# Reviewing a minibinder for a 4-fold beta flower domain-containing protein

The starting design is a 65-residue minibinder, modelled against a 4-fold beta flower domain-containing protein from Chloroflexota. The target sequence may cover just one domain.

Target: MRKFVIDPEKPFFIFDTRGDAHGVKLGPYLYDMRGEYIGYVRGEEYDVYTASGEWIGNLYPDGRIVRKRNYQRRPLDVNRPAPQPRIRITARVPLPPMAADLGFDKVDVLEWDDEIFQRISDLTPDLD

Starting binder: GEYYYEAISLEEVPSDDPNKRRFRVTLEDNYGDIVTVDIYVPKDAFPTDIQSAIYDKVMELLAAQ

The two are predicted to dock like this:
């Protein structure tokens, strides 16, 4: 099985289990399908954060954002990037393929909460 | 506005390359016109590799405009 590596110079489309496209990763940043900045991705495990710095899961090779069912919410990331300017998403392209079933202990974050990127977080940064 | 394609269906078809998987993709442009193209991916492709190959094909079509 080859290693899952995302080419940072190409759009990586974000899907839910139903096959609906919710956004796109370009470089370290996430945008919705209108091109508005909604979050960012960090590290070799492709940790996904909202724009306010809330960790919500990891990218899977099928374009879903996935986390454990019993996850604990984390303090907001104190090193979150500045808000990014809107981009133009050219070519439109989305992917129709159905993702494989997840294990019982995993959830598709966007299937669970399709407004997660729009929420104002009630968490505080971990300052102490 | 800007011309684009959206993938609307995907079907794996028999491959004429024994080392690759072949998919037939139906694309719809922003005027409703339909184009069918084939893409090739490695045998061990992730779903996102298929999506990336579709993206590359769309960029080829747009560059030919």
């Amino acid at each position: 099985m080859r290693k899952f590596v995302i080419d940072p110079e190409k759009p990586f489309f974000i899907f839910d289990t139903r096959g609906d496209a919710h956004g796109v990763k370009l470089g370290p940043y996430l945008y919705d399908m209108r091109g508005e900045y909604i979050g960012y991705v960090r590290g070799e495990e492709y940790d996904v954060y909202t724009a306010s710095g809330e960790w919500i899961g990891n990218l899977y090779p099928d374009g879903r954002i996935v986390r454990k069912r019993n996850y604990q919410r984390r303090p907001l990331d104190v090193n979150r990037p500045a808000p990014q300017p809107r981009i133009r998403i050219t070519a439109r392209v989305p992917l129709p393929p159905m993702a494989a079933d997840l294990g019982f202990d995993k959830v598709d974050v966007l299937e669970w909460d399709d407004e997660i990127f729009q929420r104002i977080s009630d968490l505080t940064p971990d300052l102490d | 506005g800007e011309y684009y394609y959206e993938a609307i269906s995907l079907e794996e078809v028999p491959s004429d390359d024994p080392n690759k998987r072949r998919f037939r993709v139906t694309l719809e442009d922003n005027y409703g016109d339909i184009v069918t193209v084939d893409i090739y991916v490695p045998k061990d492709a992730f779903p996102t590799d298929i999506q990336s190959a579709i993206y590359d094909k769309v960029m080829e079509l747009l560059a030919a405009q």

Structures and binding effects here all come from computation, not experiment.

The binder's first strand pairs through Y5 with the backbone of target A91 and V93, while nearby E2 forms a salt bridge with target R88. Binder F46, in a loop, rests on target R2, K3, F4 and P61. The helix that follows places T48 and Q51 against target phenylalanines, and S52 and D56 against target K10.

Each step applies a set of swaps to the template, the best design so far, and is compared with it.

## 1. E6D and T48V

Together, E6D and T48V give a predicted gain. On the binder's strand, D6 still packs against target R92 and adds a salt bridge. In the helix, V48 trades threonine's hydroxyl for a methyl, giving up a side-chain hydrogen bond to target P61 but keeping the backbone one. It also reaches target F4 and I6, so a nonpolar group plausibly suits this site. Either swap could be responsible, and both enter the template.

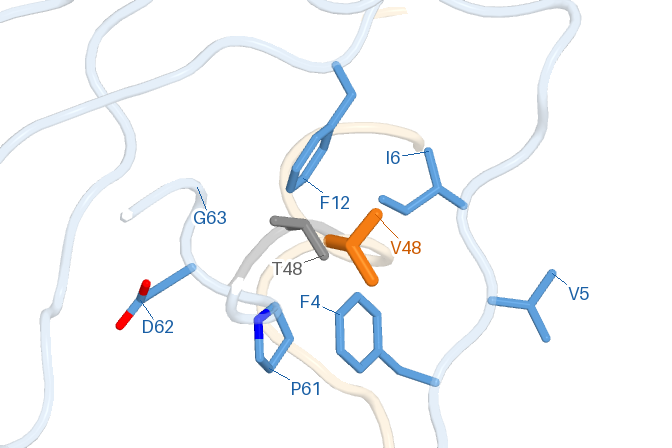
T48V beside target F4, I6, F12 and P61, with the old side chain gray, the new one orange and target residues blue. Here and below, any dashes link polar atoms that lie close in one sampled model; the text follows the consensus of the predictions, so the two can differ.

## 2. F46V, V48A and Q51N

F46V, V48A and Q51N bring a large predicted loss. All three shorten side chains: V46 retains only target P61, A48 only target F12, and N51 no longer hydrogen-bonds to the backbone of target F13. The binder shifts and Y5 unpairs, perhaps because too little packing remains to hold it.

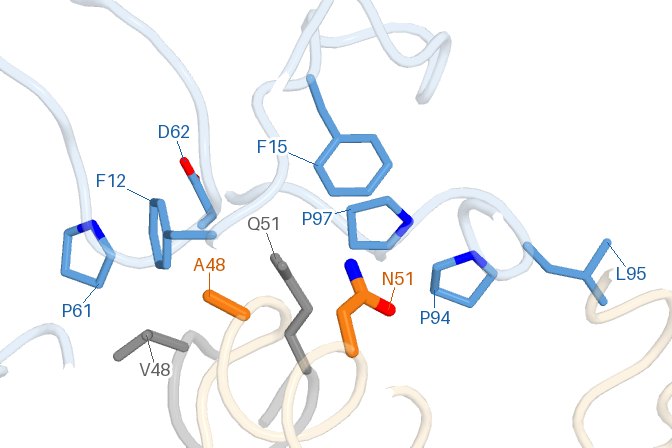
V48A and Q51N near target F12, F15, P61 and L95.

## 3. L10I, V48P and S52D

The predicted loss with L10I, V48P and S52D is large. The complex cannot be modelled reliably, so the new contacts are unknown. Proline has no backbone NH and may disturb the pairing of binder position 48 with target P61, though the other swaps could also matter.

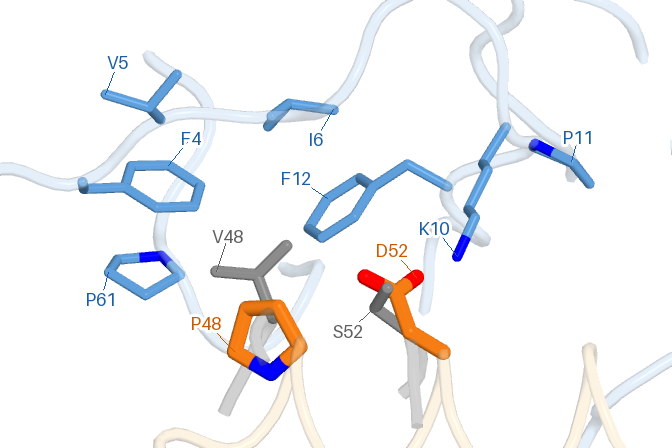
V48P and S52D with target I6, K10, F12 and P61.

## 4. I50V, Q51E and I54L

I50V, Q51E and I54L, all in the helix, yield a predicted gain. V50 meets target M98, where isoleucine had no lasting contact, and binder P47 now touches it too. E51 keeps target F12 and the hydrogen bond to the F13 backbone, though it stops packing on F13 and P96. L54 stays against target V93. Better nonpolar packing around M98 may explain the result, but no swap is isolated. All three join the template.

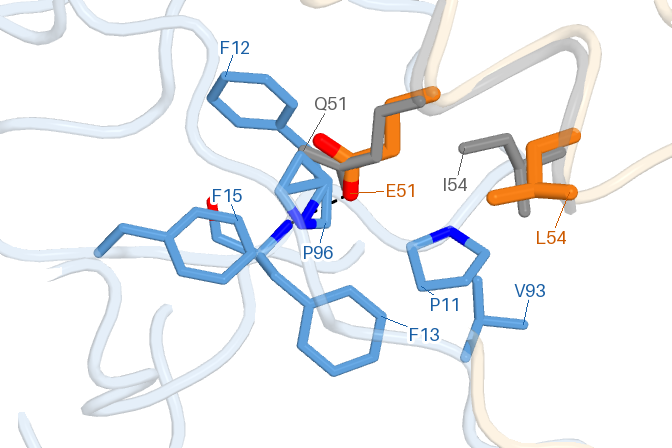
Q51E and I54L beside target F12, F13, V93 and P96.

## 5. F23Y, P47I and L62G

Combining F23Y, P47I and L62G causes a large predicted loss. Y23, on the second strand, leaves target M98, and I47 exchanges target P61 for P97. G62 has no side chain to cover target A91 and may also loosen the helix. The Y5 backbone pairing disappears.

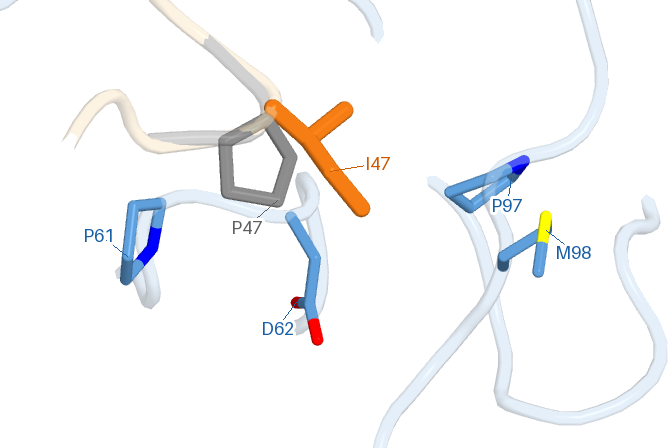
P47I among target P61, D62, P97 and M98.

## 6. F46Q, P47N and V48M

A large predicted loss follows F46Q, P47N and V48M. The replaced residues all packed around target P61, and two of their replacements are polar. That may spoil a nonpolar fit, but the binder's placement is too uncertain to tell.

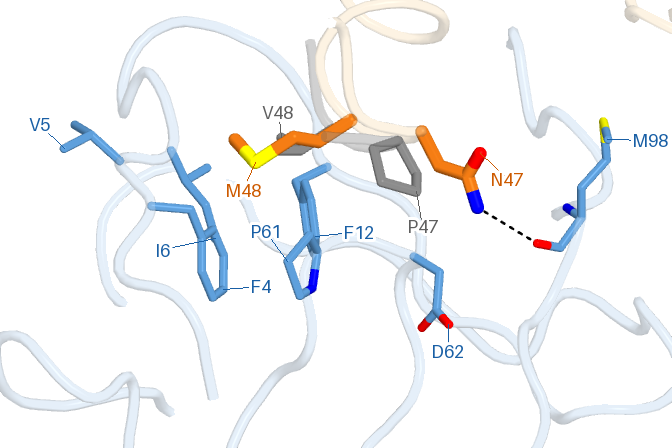
V48M and P47N with target I6, F12, P61 and D62.

## 7. L10I, V48N and E51Q

L10I, V48N and E51Q produce a large predicted loss. I10 packs against target L95. N48 keeps the backbone bond to target P61 but leaves I6 and sets a polar amide against F4 and F12, probably a poor match. Q51 lacks the hydrogen bond to target F13, and binder D44 lets go of target R2.

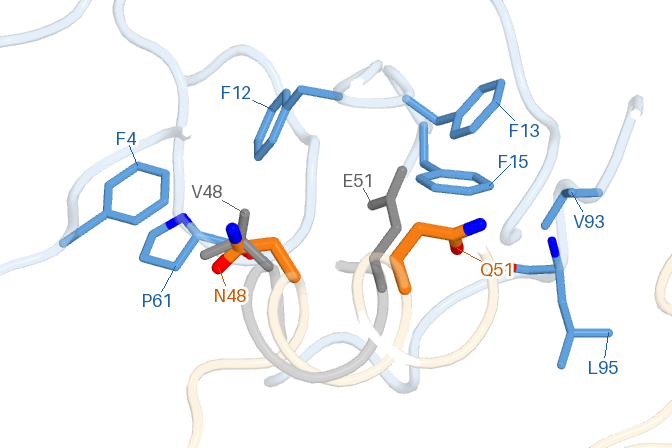
E51Q and V48N near target F4, F12, F13, F15 and P61.

## 8. Y4Q, Y5W and E51L

With Y4Q, Y5W and E51L, the design takes a large predicted loss. Q4 gives up tyrosine's packing on target A91 and R92, while W5 and binder A7 no longer pair with the target backbone. Leucine's side chain cannot hydrogen-bond to target F13, and L51 only grazes the target. Both strand and helix appear to lose their hold.

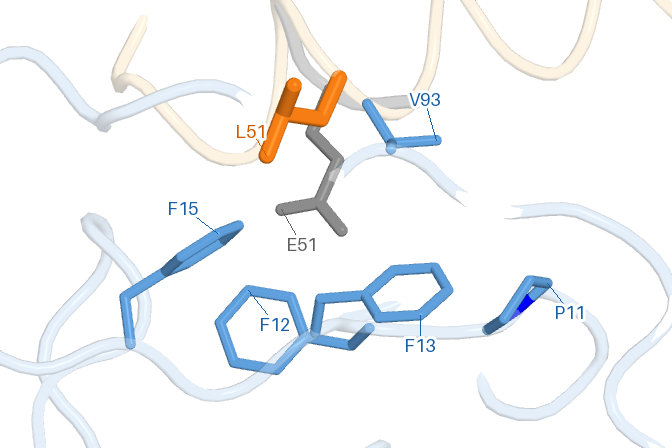
E51L beside target F12, F13, F15 and V93.

## 9. I8F, S52D and V58W

I8F, S52D and V58W amount to a large predicted loss. F8 and W58 both press on target R92, with W58 leaving V93. D52 touches target K10 but, despite its charge, forms neither a salt bridge nor serine's hydrogen bond. The binder moves and Y5 detaches from target A91, possibly crowded by the new rings.

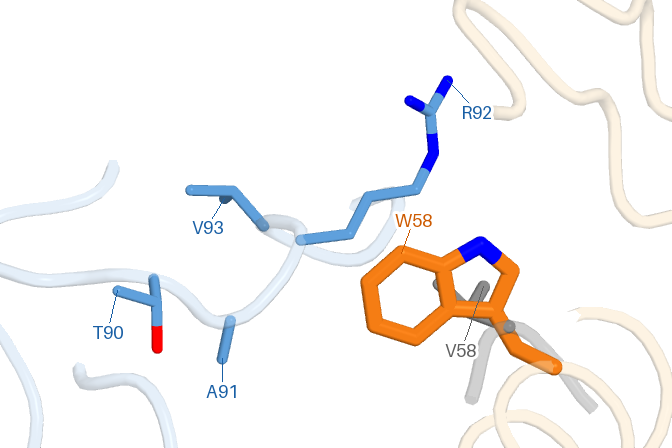
V58W next to target A91, R92 and V93.

## 10. A7V and L62K

The pair A7V and L62K gives a predicted loss. V7 still touches target L95 but lacks alanine's backbone bond to V93, suggesting little room for branching. Charged K62 leaves target A91, and binder E2 and Y4 also shed contacts.

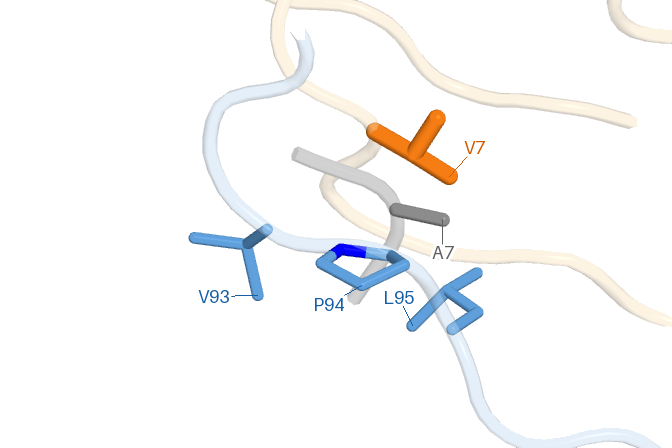
A7V with target V93, P94 and L95.

## 11. E2Y, D6Y and E51W

For E2Y, D6Y and E51W, the predicted loss is large. The tyrosines remove the salt bridges to target R88 and R92. W51 packs widely, including on target F12, F15 and P97, but the binder is displaced and Y5 unpairs. The added packing apparently cannot make up for this.

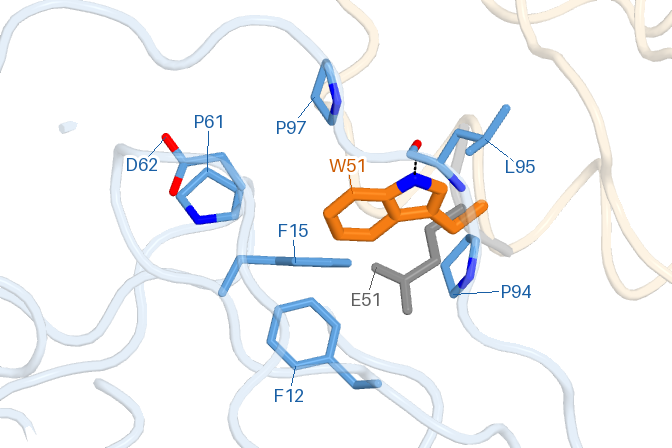
E51W among target F12, F15, D62, P94 and P97.

## 12. E2D, E51Q and D56G

E2D, E51Q and D56G result in a predicted loss. D2 preserves the salt bridge to target R88, and Q51 the hydrogen bond to target F13. G56 removes the salt bridge to target K10 and puts a flexible residue in the helix, making it a likely contributor. Binder Y55 also leaves target K10.

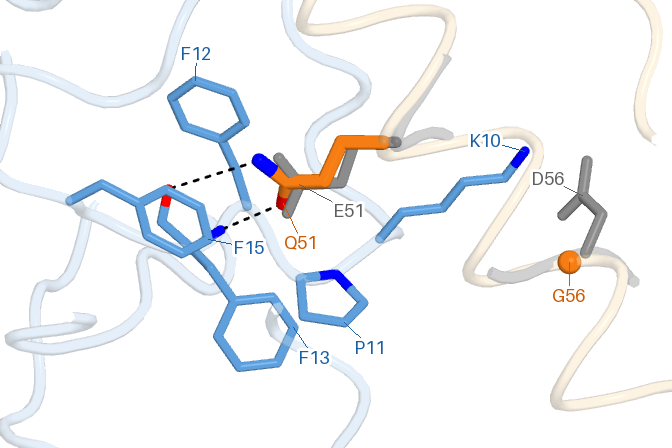
E51Q and D56G near target K10, F12 and F13.

## 13. T26V and E51I

Introducing T26V and E51I leads to a large predicted loss. Binder position 26 has no persistent target contact either way. I51 packs against target F13 and P96 without the hydrogen bond, while the binder shifts and Y5 unpairs. This points to position 51, although T26V could affect the fold.

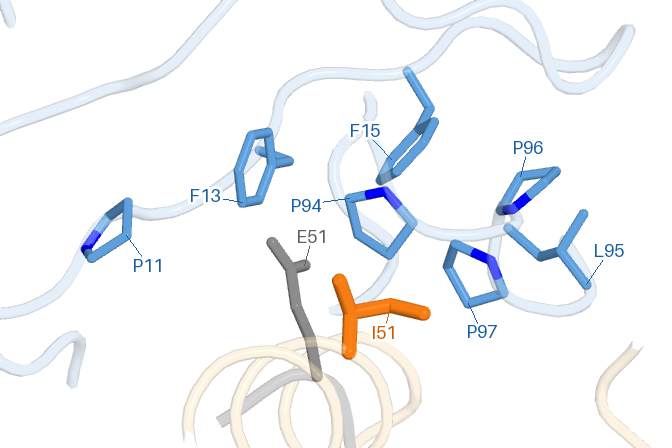
E51I beside target F13, F15 and P96.

## 14. Y4D, D16E and V48I

Y4D, D16E and V48I register a large predicted loss. Binder position 16 stays clear of the interface, and I48 trades target I6 for F4. D4 touches only target T90, and both Y5 and A7 unpair, suggesting that the tyrosine ring helps seat the strand.

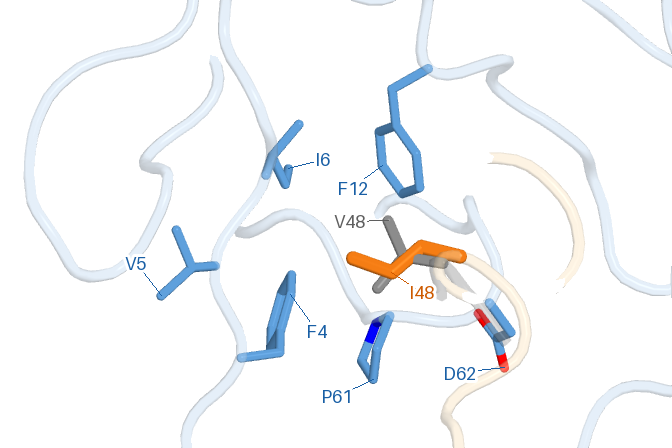
V48I with target F4, I6, F12 and P61.

## 15. E2D and S52W

A large predicted loss accompanies E2D and S52W. The shorter D2 scarcely reaches target R88. W52 spreads over target I6, D7 and K10 and hydrogen-bonds to the P11 backbone, yet Y5 unpairs. Since D2 kept its salt bridge in step 12, tryptophan's bulk is the likelier cause.

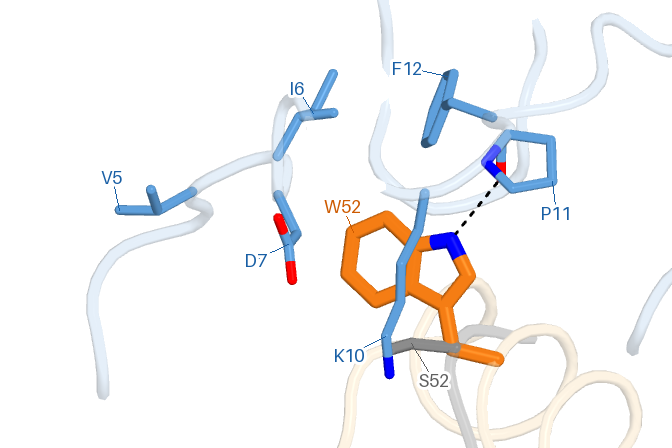
S52W against target I6, D7, K10 and P11.

## 16. A7I and V48I

A7I and V48I together incur a large predicted loss. Like valine, I7 touches target L95 without the backbone bond to V93, and Y5 unpairs as well. I48 again misses target I6. Both sites may be too tight for isoleucine.

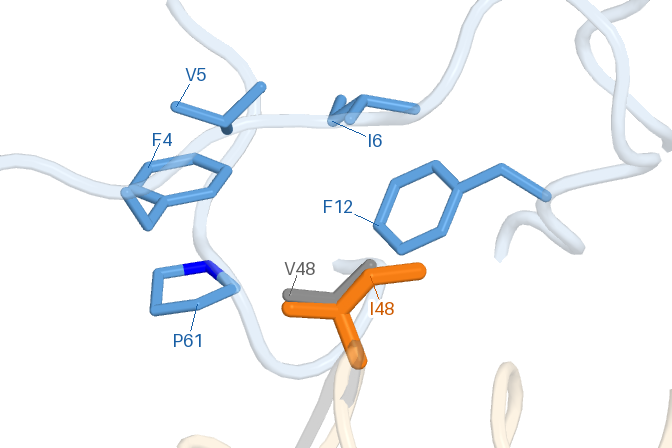
V48I near target F4, I6, F12 and P61.

## 17. F46L and V50I

F46L with V50I comes out as a predicted loss. L46 keeps target R2 and P61 but misses K3 and F4, which the broader ring covered. I50 and binder F23 both lose target M98, consistent with valine fitting better at position 50.

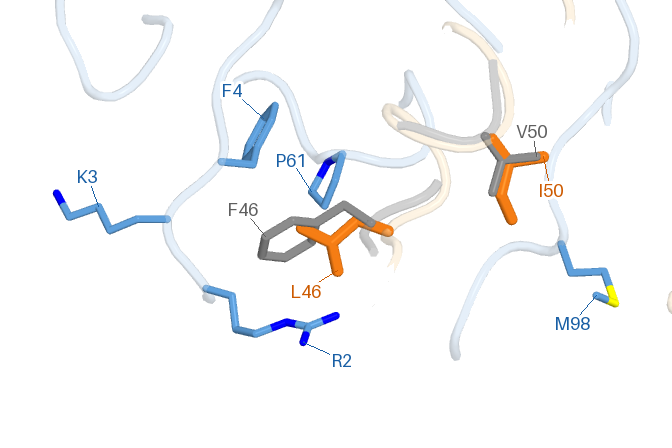
F46L and V50I with target R2, K3, F4, P61 and M98.

## 18. D6Q and D44Y

D6Q and D44Y cause a large predicted loss. Each removes an acid and its salt bridge, to target R92 and R2 respectively. Q6 hydrogen-bonds to the backbone of target A91, but binder Y5 loses its own bond there. Charge pairing may help keep the strand aligned.

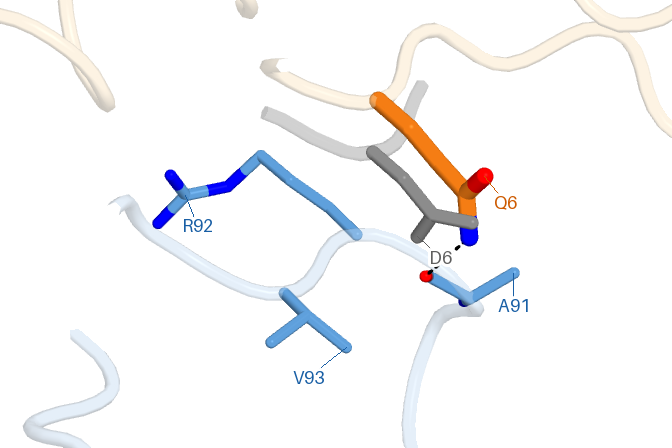
D6Q beside target A91, R92 and V93.

## The resulting design

The best design is the template from step 4, carrying E6D, T48V, I50V, Q51E and I54L. It shows a large predicted gain over the start, and its interface is modelled with confidence.

Final binder: GEYYYDAISLEEVPSDDPNKRRFRVTLEDNYGDIVTVDIYVPKDAFPVDVESALYDKVMELLAAQ

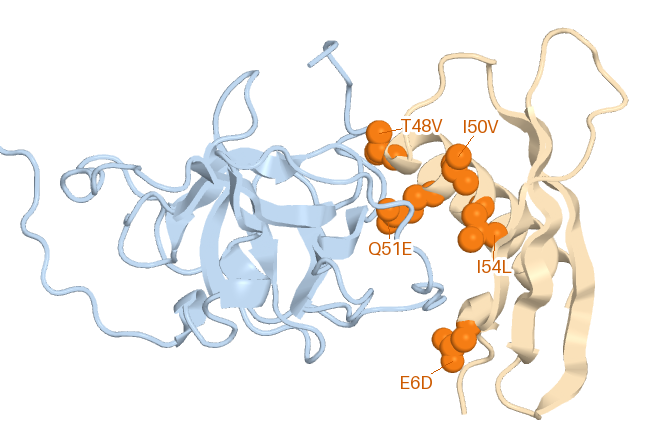
The whole final complex, with the target pale blue, the binder pale orange and side chains that differ from the start as orange spheres.

## What the predictions favor

Because swaps always came in groups, these preferences are inferences.

The predictions favor a binder strand paired with target A91 and V93 through Y5 and A7, with tyrosine at position 4 and a small residue at 7. Many of the large predicted losses break this pairing, even when the swaps lie elsewhere.

They also favor closely fitted nonpolar side chains on the binder: aromatic F46 over target F4 and P61, compact V48 against target I6 and F12, and F23, P47 and V50 around target M98. Binder L54 and V58 cover target V93, and L62 covers target A91.

Binder position 51 is best served by glutamate or glutamine hydrogen-bonding to the backbone of target F13. Acids at binder positions 2, 6, 44 and 56 pair with target R88, R92, R2 and K10 respectively, and small, polar S52 also bonds to that lysine.

Designs fare worse in the predictions when they remove these acids, put glycine in the helix, branch position 7, shrink F46 or replace V48. The same holds for nonpolar residues at 51 and tryptophan at 52 or 58, even where they add contacts.